# Interface chemistry of an antibody Fv designed against a DUF2384 protein

A binder for this site on the DUF2384 domain-containing protein from Rhodanobacteraceae must cover methionine and leucine side chains while accommodating acidic residues and exposed backbone, across helices and a C-terminal loop. All structures and outcomes described here are computational predictions, untested by experiment.

Target sequence: MREQIAFAAFSMLEERLSDFSNMLIMGLGDRTRAVWWMCMRHRNLDGRNAYQVIADGEVDRLWEVVESLCGAPEL

Starting Fv: VH: QVQLVQSGAEVKKPGSSVKVSCKASGGNLSGLLIIWVRQAPGQGLEWMGRIWFILDITNYAQKFQGRVTITADKSTTTAYMELSSLRSEDTAVYYCARLYLHRGNIYVDDWGQGTLVTVSS VL: DIQMTQSPSTLSASVGDRVTITCRASQSISSYLAWYQQKPGKAPKLLIYKASNLHSGVPSRFSGSGSGTEFTLTISSLQPDDFATYYCQQDYTVSLTFGQGTKLEIK

Backbone model:
Amino acid sequence: MREQIAFAAFSMLEERLSDFSNMLIMGLGDRTRAVWWMCMRHRNLDGRNAYQVIADGEVDRLWEVVESLCGAPEL
Amino acid sequence: QVQLVQSGAEVKKPGSSVKVSCKASGGNLSGLLIIWVRQAPGQGLEWMGRIWFILDITNYAQKFQGRVTITADKSTTTAYMELSSLRSEDTAVYYCARLYLHRGNIYVDDWGQGTLVTVSS
Amino acid sequence: DIQMTQSPSTLSASVGDRVTITCRASQSISSYLAWYQQKPGKAPKLLIYKASNLHSGVPSRFSGSGSGTEFTLTISSLQPDDFATYYCQQDYTVSLTFGQGTKLEIK
Repeated sequence: MREQIAFAAFSMLEERLSDFSNMLIMGLGDRTRAVWWMCMRHRNLDGRNAYQVIADGEVDRLWEVVESLCGAPEL
Repeated sequence: QVQLVQSGAEVKKPGSSVKVSCKASGGNLSGLLIIWVRQAPGQGLEWMGRIWFILDITNYAQKFQGRVTITADKSTTTAYMELSSLRSEDTAVYYCARLYLHRGNIYVDDWGQGTLVTVSS
Repeated sequence: DIQMTQSPSTLSASVGDRVTITCRASQSISSYLAWYQQKPGKAPKLLIYKASNLHSGVPSRFSGSGSGTEFTLTISSLQPDDFATYYCQQDYTVSLTFGQGTKLEIK
């Protein structure tokens, strides 16, 4: 039941934030891992999950956290 | 600039294994994600697998599943690719490269110099 | 795995020509496609990422276009330095795949 809700929420994310969801999958290497990453609470998101961060209007911070996992190129 | 330096060329017998190293240095090495690609003589490029250093997460191409092992040493920022049960068709140049993820952009850059592995009896 | 098919396999052209190389994916890859140049004995060099973005240091005569399943690499005015083999590569899925390559020969 909770698994079905998590996957349904991720499908909605893929429709609305397709570049972000694709980048998350590519970084974590697996769609299922990305589904659960979105639902887990993260210390670097102030103990929130990623859906809460989106609801709080902090999508740029979410991009920064995901990009820090894979490193940004030097400029 | 990030640089990837690979171990030297190797000559191997069929049935043996090879372990190629790829050391990353310079630049920003946080979030290091290394891919391995090979190229047989006169042939195209073939992705073998990848490793994400932070969590030791690996993914392998189906063709190599069961024969390839990719590992990382975070203290030396070095990735390793080991290919077992070598055959003559495994003769190739083996490359490492870095996969970058940035704001919806995905690209591979900073290729290593390549390591020739020759498998002959 | 997503199969990437390039055409032509070999292309002969003269300096100054406009050259177009195509790449077709077996399913939609959105715009997650890169182009590489490779010269003999050298590692591939990134030219274009995400279908149309020119990588830093790549001459402006190179351009990329397309989305979905059909993509093109264009060299607007071929130079002697452009003699090489060119590869497309999708990064839509974790299992990266490359086209078989296009060898560009200068007449």

Binder residues are labelled HC (heavy chain) or LC (light chain) and numbered sequentially along each chain; unlabelled residues belong to the target. Each step mutates the parent sequence, the best design up to that point.

## 1. HC N59Y/H102Y

With HC N59Y/H102Y, predicted affinity falls sharply. In the parent sequence, HC Asn59 hydrogen-bonds to the Gly29 backbone, and HC His102 rests against Glu67 and Pro73. The variant cannot be placed reliably on the target; either tyrosine may be too bulky.

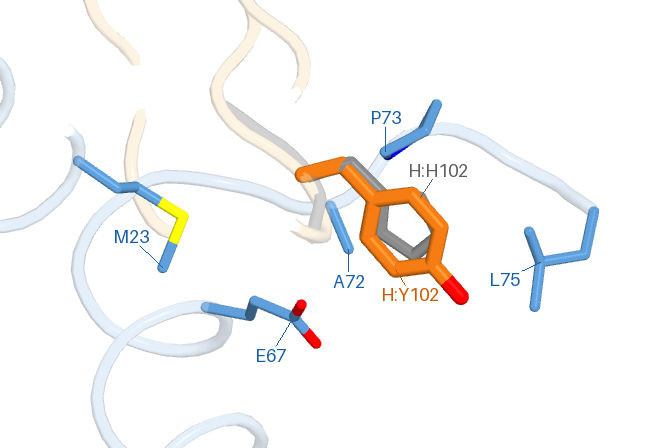
HC H102Y, old side chain in gray and new in orange, with target residues including Glu67 and Pro73 in blue. Each close-up shows one of several predicted models, with close polar atoms joined by dashes; the text goes by what most predictions agree on, which may be fewer bonds.

## 2. HC G27P/R98T

HC G27P/R98T gives a poorer predicted binder. HC Gly27 originally only grazes Glu74, as HC Arg98 does Cys70 and Gly71. The variant's binding mode is uncertain, and such marginal contacts explain little; altered loop conformation is one possibility.

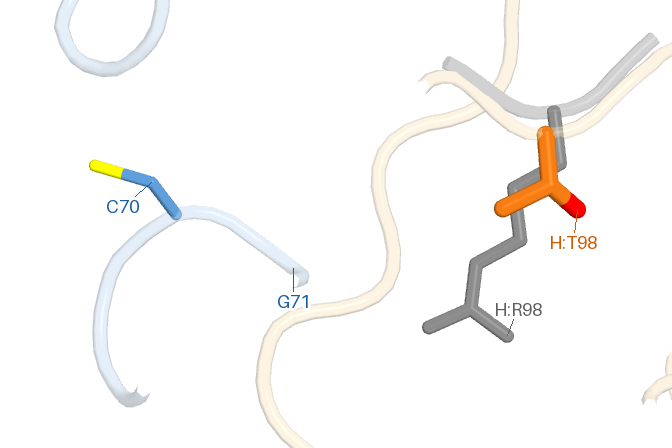
HC R98T beside Cys70 and Gly71.

## 3. HC L101Q

HC L101Q weakens the modelled interaction. The leucine sits against Met23, Met26 and Cys70, whereas glutamine yields no dependable complex. An amide probably suits this nonpolar, sulfur-rich patch less well than hydrocarbon does.

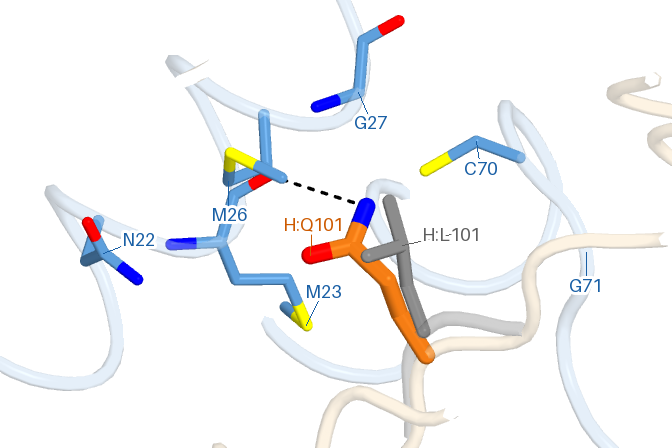
HC L101Q among Met23, Met26 and Cys70.

## 4. HC Y100F/LC Y92F

HC Y100F/LC Y92F is computed to be unfavorable. HC Tyr100 originally contacts Pro73, and LC Tyr92 brushes Asn22 and Met26. The variant's placement is uncertain, and neither deleted hydroxyl had an evident target partner, so the loss is unexplained.

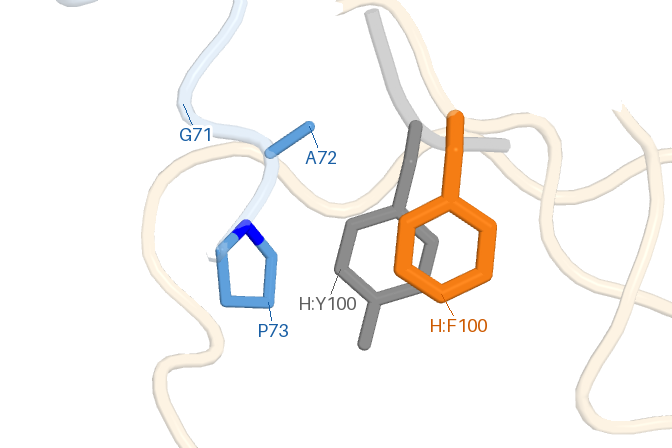
HC Y100F near Gly71, Ala72 and Pro73.

## 5. HC I54K/LC D91N

With HC I54K/LC D91N, predicted affinity rises, and both mutations are carried forward. HC Lys54 lies against Leu69 as isoleucine did, while LC residue 91 stays at the fringe of Asn22 and Met26. Both changes make the Fv more positive, which may suit this acidic target, but their contributions cannot be separated.

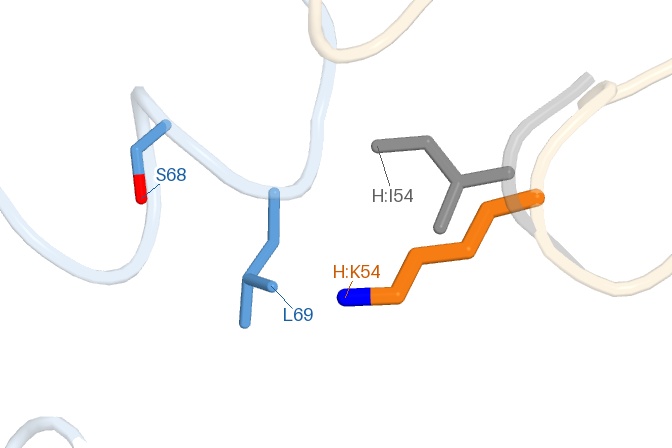
HC I54K beside Ser68 and Leu69.

## 6. HC R103I/LC Y32R

HC R103I/LC Y32R makes the modelled interaction weaker. HC Ile103 reaches Asp19, Phe20 and Met23 but forfeits the arginine's salt bridges to Asp60 and Glu67. LC Arg32 replaces a hydrogen bond to Asp19 with a salt bridge, while HC Trp52 and HC Lys54 lose interactions with Leu69. The gains apparently fail to repay these losses.

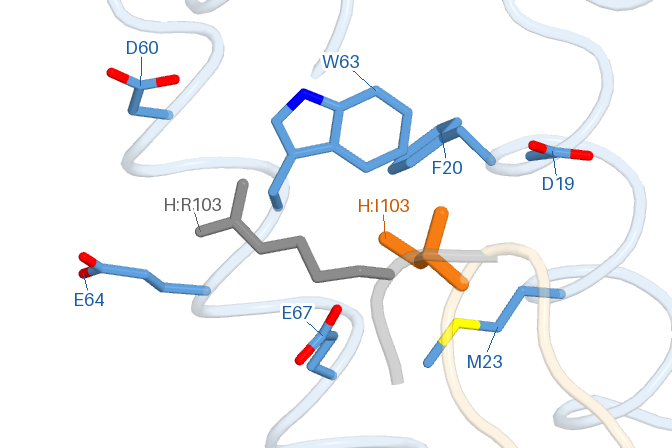
HC R103I with Met23, Asp60, Trp63 and Glu67.

## 7. LC H55K

LC H55K leaves predicted affinity about level and is not adopted at this step. Neither side chain engages the target consistently. HC Lys54 loses its Leu69 contact, without evident cost.

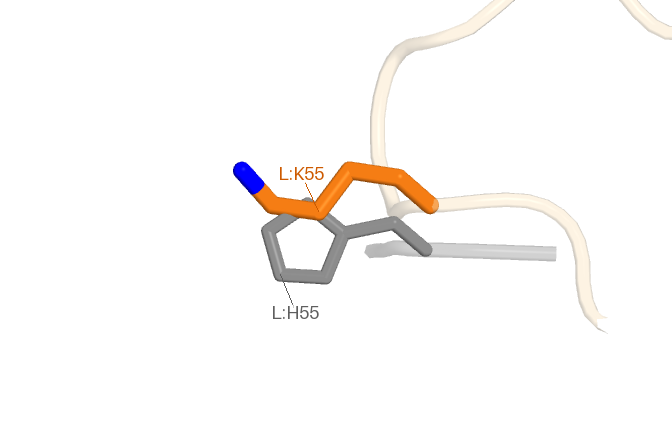
LC H55K, with no target residue close enough to draw.

## 8. HC R50Q/I57L

HC R50Q/I57L produces a much poorer predicted binder. HC Arg50 hydrogen-bonds to the backbone of Met26 and Gly27, but the shorter glutamine only skims Met26 and Gly29. HC Leu57 maintains contact with Arg33. Lost backbone bonding is a plausible cause, although the altered branching at HC 57 may also matter.

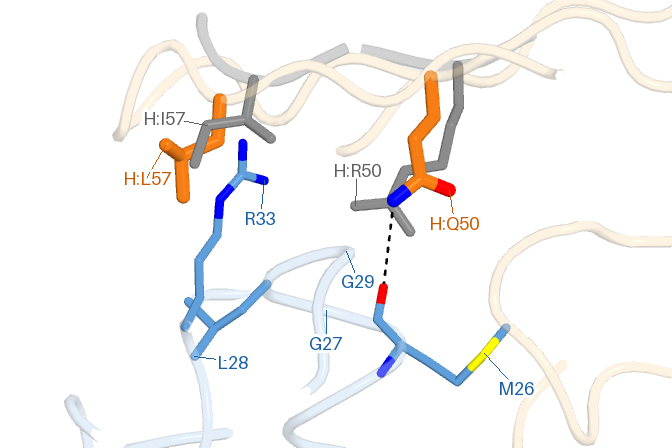
HC R50Q/I57L facing Met26, Gly27, Gly29 and Arg33.

## 9. HC W52F

HC W52F strengthens the modelled interaction and enters the parent sequence. Tryptophan covers Leu28 and Leu69 and hydrogen-bonds to the Leu69 backbone; phenylalanine meets Cys70 instead. HC Leu101 gains a backbone-to-backbone hydrogen bond with Ala72, and Pro73 exchanges HC Tyr100 and HC His102 for HC Asn28. The smaller ring may let the target's C-terminal loop settle more favorably.

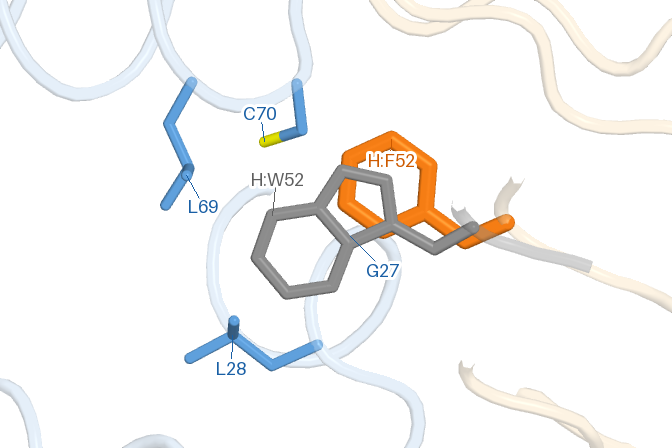
HC W52F with Gly27, Leu28, Leu69 and Cys70.

## 10. HC L101R/G104Y

HC L101R/G104Y is computed to be roughly neutral and is not retained. HC Arg101 gives up Met26 and Cys70 but keeps Met23, probably through its methylenes, and hydrogen-bonds to Asn22 and the Asp19 backbone. HC Tyr104 leans on Asp19 and Trp63, which glycine scarcely reached. Losses elsewhere, including the HC Arg50 bond to Gly27, may cancel these gains.

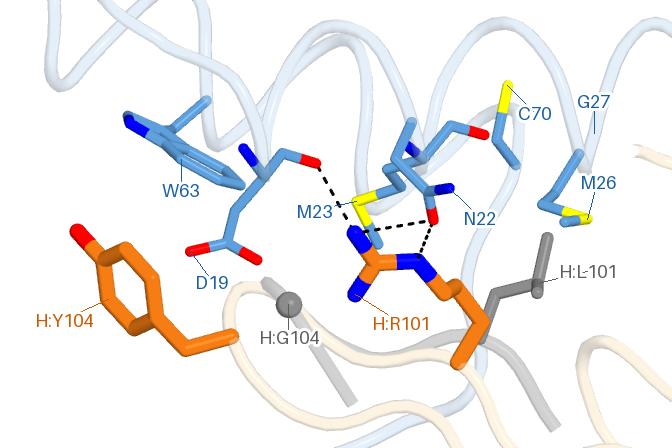
HC L101R/G104Y near Asp19, Asn22, Met23 and Trp63.

## 11. HC N28F/F52Y

After HC N28F/F52Y, predicted affinity falls. HC Phe28 preserves the Pro73 contact, while HC Tyr52 keeps Cys70 and adds packing and a hydrogen bond at Leu69. Tryptophan also bonded to that backbone, so a donor here may not repay its desolvation, though HC N28F could equally be responsible.

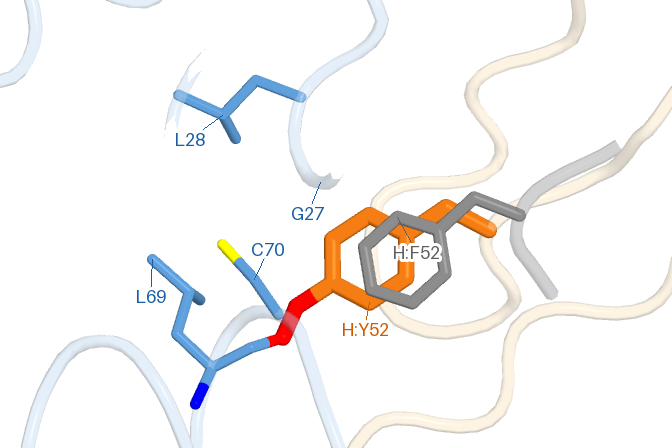
HC F52Y beside Leu69 and Cys70.

## 12. HC L33F/LC L96R

HC L33F/LC L96R hardly alters the modelled interaction's strength, and the parent sequence stands. HC Phe33 reaches Gly27 and Cys70, where leucine merely brushed Met26; LC residue 96 remains peripheral. HC Arg50 loses its Gly27 bond and HC Ile57 leaves Arg33, suggesting an even exchange.

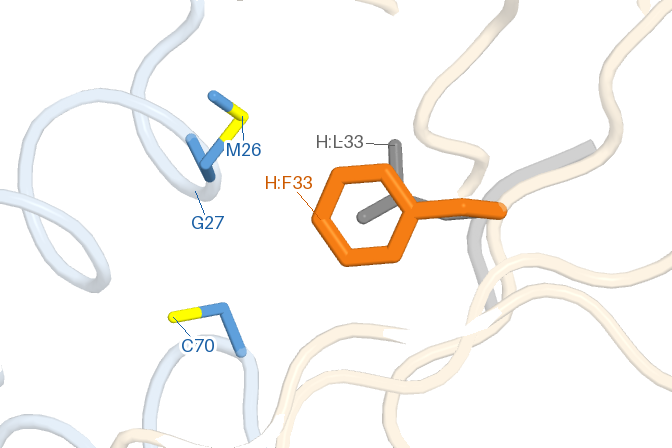
HC L33F with Met26, Gly27 and Cys70.

## 13. HC G31A/LC H55K

HC G31A/LC H55K is a better predicted binder and becomes the parent sequence. The added methyl turns a glancing approach to Cys70 into packing, HC Phe52 gains Gly27, and HC Lys54 hydrogen-bonds to the Leu69 backbone. LC Lys55 has no persistent target partner and was neutral alone in step 7, making the alanine the likelier contributor.

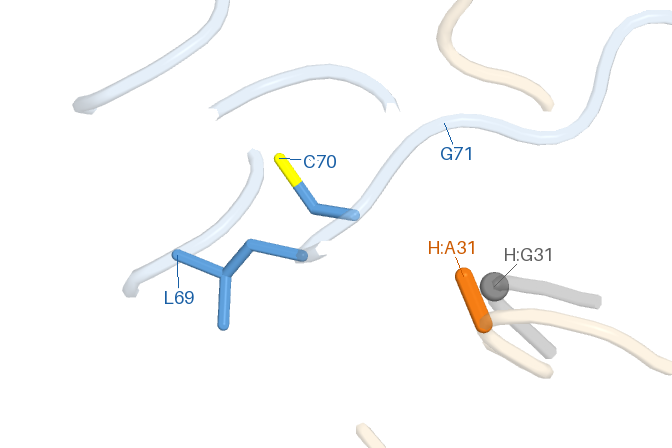
HC G31A near Leu69, Cys70 and Gly71.

## 14. LC Y32N

LC Y32N has little effect on predicted affinity and is set aside. Tyrosine hydrogen-bonds to Asp19 and lies against Asn22; asparagine bonds to Asn22 instead, and HC Ile106 picks up packing there. One polar arrangement seems able to replace the other.

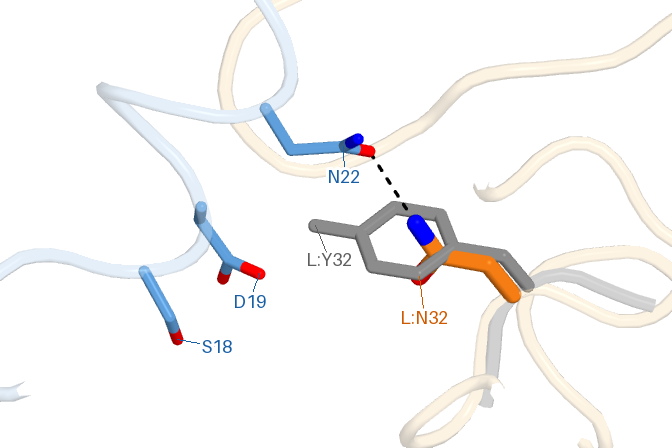
LC Y32N beside Ser18, Asp19 and Asn22.

## 15. HC I57L/N59H

HC I57L/N59H is computed to be strongly unfavorable. HC Leu57 still meets Leu28 and Arg33, and HC His59 still bonds to the Gly29 backbone, so the contacts offer no explanation. The large losses in steps 1 and 8 each involve one of these positions, hinting at strict shape requirements, although neither is mutated alone.

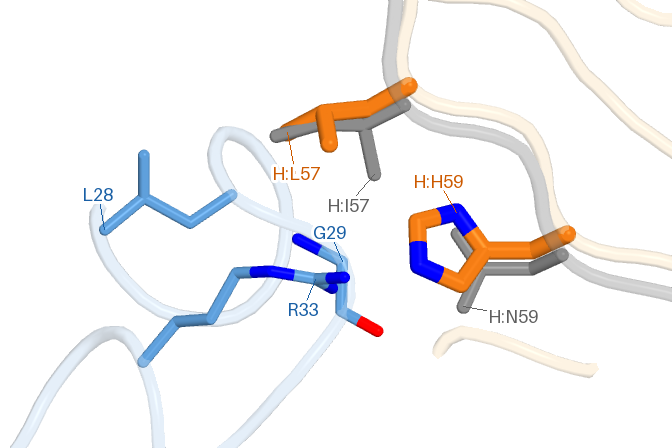
HC I57L/N59H facing Leu28, Gly29 and Arg33.

## 16. HC L101I/I106T

With HC L101I/I106T, the modelled interaction gets stronger, and both mutations are kept. HC Ile101 retains Met23, Met26 and the Ala72 backbone bond but releases Cys70. HC Thr106 largely withdraws from Met26, and the HC Arg103 backbone loses its bond to Glu67. These losses do not account for the gain; the new pair may favor a better-fitting loop shape.

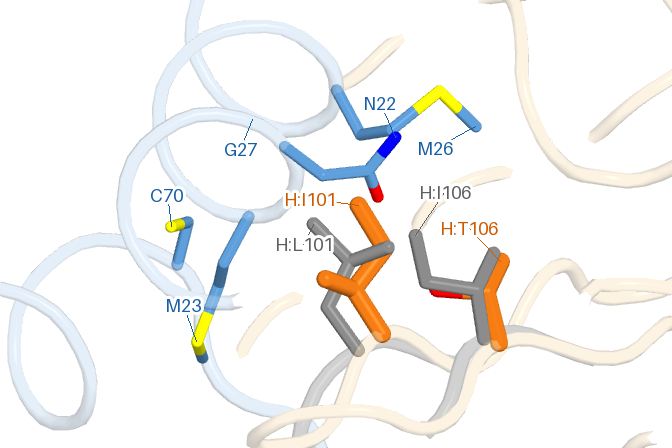
HC L101I/I106T around Asn22, Met23, Met26 and Cys70.

## 17. HC K54L

HC K54L lowers predicted affinity. Lysine now donates hydrogen bonds to the backbone of Ser68 and Leu69, whereas leucine hardly reaches Leu69. Carbonyls near a helix's C-terminal end probably favor an ammonium group over hydrocarbon, consistent with the replacement of isoleucine in step 5.

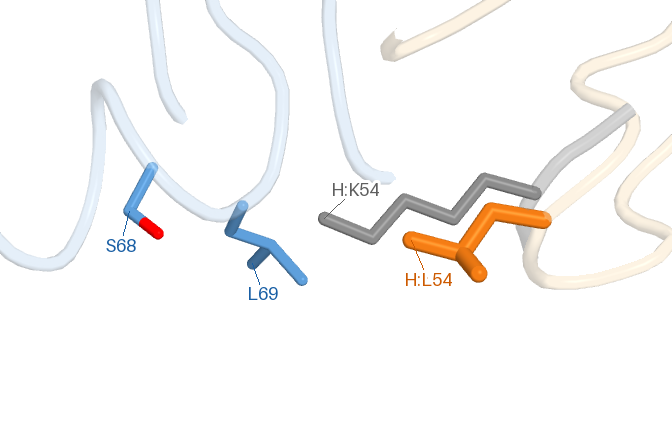
HC K54L beside Ser68 and Leu69.

## 18. HC Y100H

HC Y100H gives a comparable predicted binder and is not carried forward. Tyrosine contacts Ala72 and Leu75, and histidine keeps only Ala72, suggesting that the terminal leucine contributes little here.

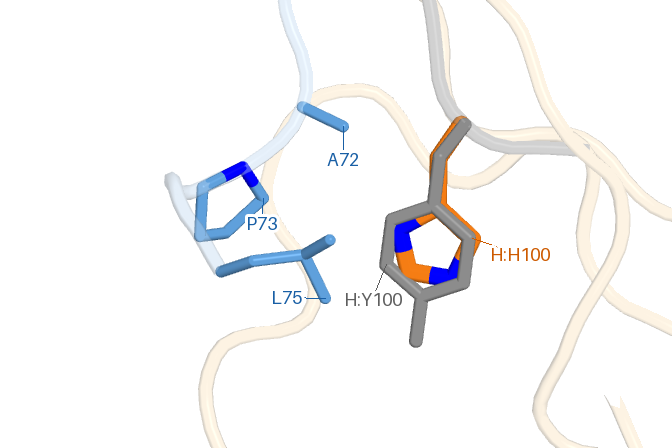
HC Y100H near Ala72, Pro73 and Leu75.

## The final design and the preferences of the site

The best design comes from step 16 and carries HC G31A/W52F/I54K/L101I/I106T with LC H55K/D91N. It is a far better predicted binder than the starting Fv, with a confidently modelled interface.

Final Fv: VH: QVQLVQSGAEVKKPGSSVKVSCKASGGNLSALLIIWVRQAPGQGLEWMGRIFFKLDITNYAQKFQGRVTITADKSTTTAYMELSSLRSEDTAVYYCARLYIHRGNTYVDDWGQGTLVTVSS VL: DIQMTQSPSTLSASVGDRVTITCRASQSISSYLAWYQQKPGKAPKLLIYKASNLKSGVPSRFSGSGSGTEFTLTISSLQPDDFATYYCQQNYTVSLTFGQGTKLEIK

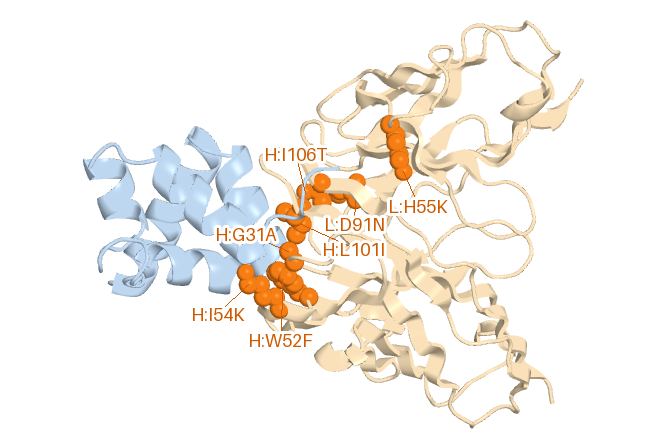
The final complex, with the target in pale blue, the binder in pale orange and mutated side chains as orange spheres.

The predictions favor a compact nonpolar center: an aliphatic residue at HC 101 against Met23 and Met26, phenylalanine at HC 52 against Gly27 and Cys70, and probably alanine at HC 31. Around it, they favor hydrogen bonds to target backbone, from HC Arg50 to Met26, HC Asn59 to Gly29, HC Lys54 to Ser68 and Leu69, and HC Ile101 and HC His102 to Ala72. HC Ile57 covers Leu28, HC Arg103 covers Trp63, and LC Val94 lies over Ile25 and Met26. LC 32 tolerates asparagine, and HC 100 tolerates histidine.

Single mutations argue against tryptophan at HC 52, leucine at HC 54 and glutamine at HC 101. The steepest predicted losses come from paired mutations involving HC 50, 57, 59 and 102, so these are best left intact. Additional contacts alone do not reliably raise predicted affinity, particularly when they displace existing polar interactions.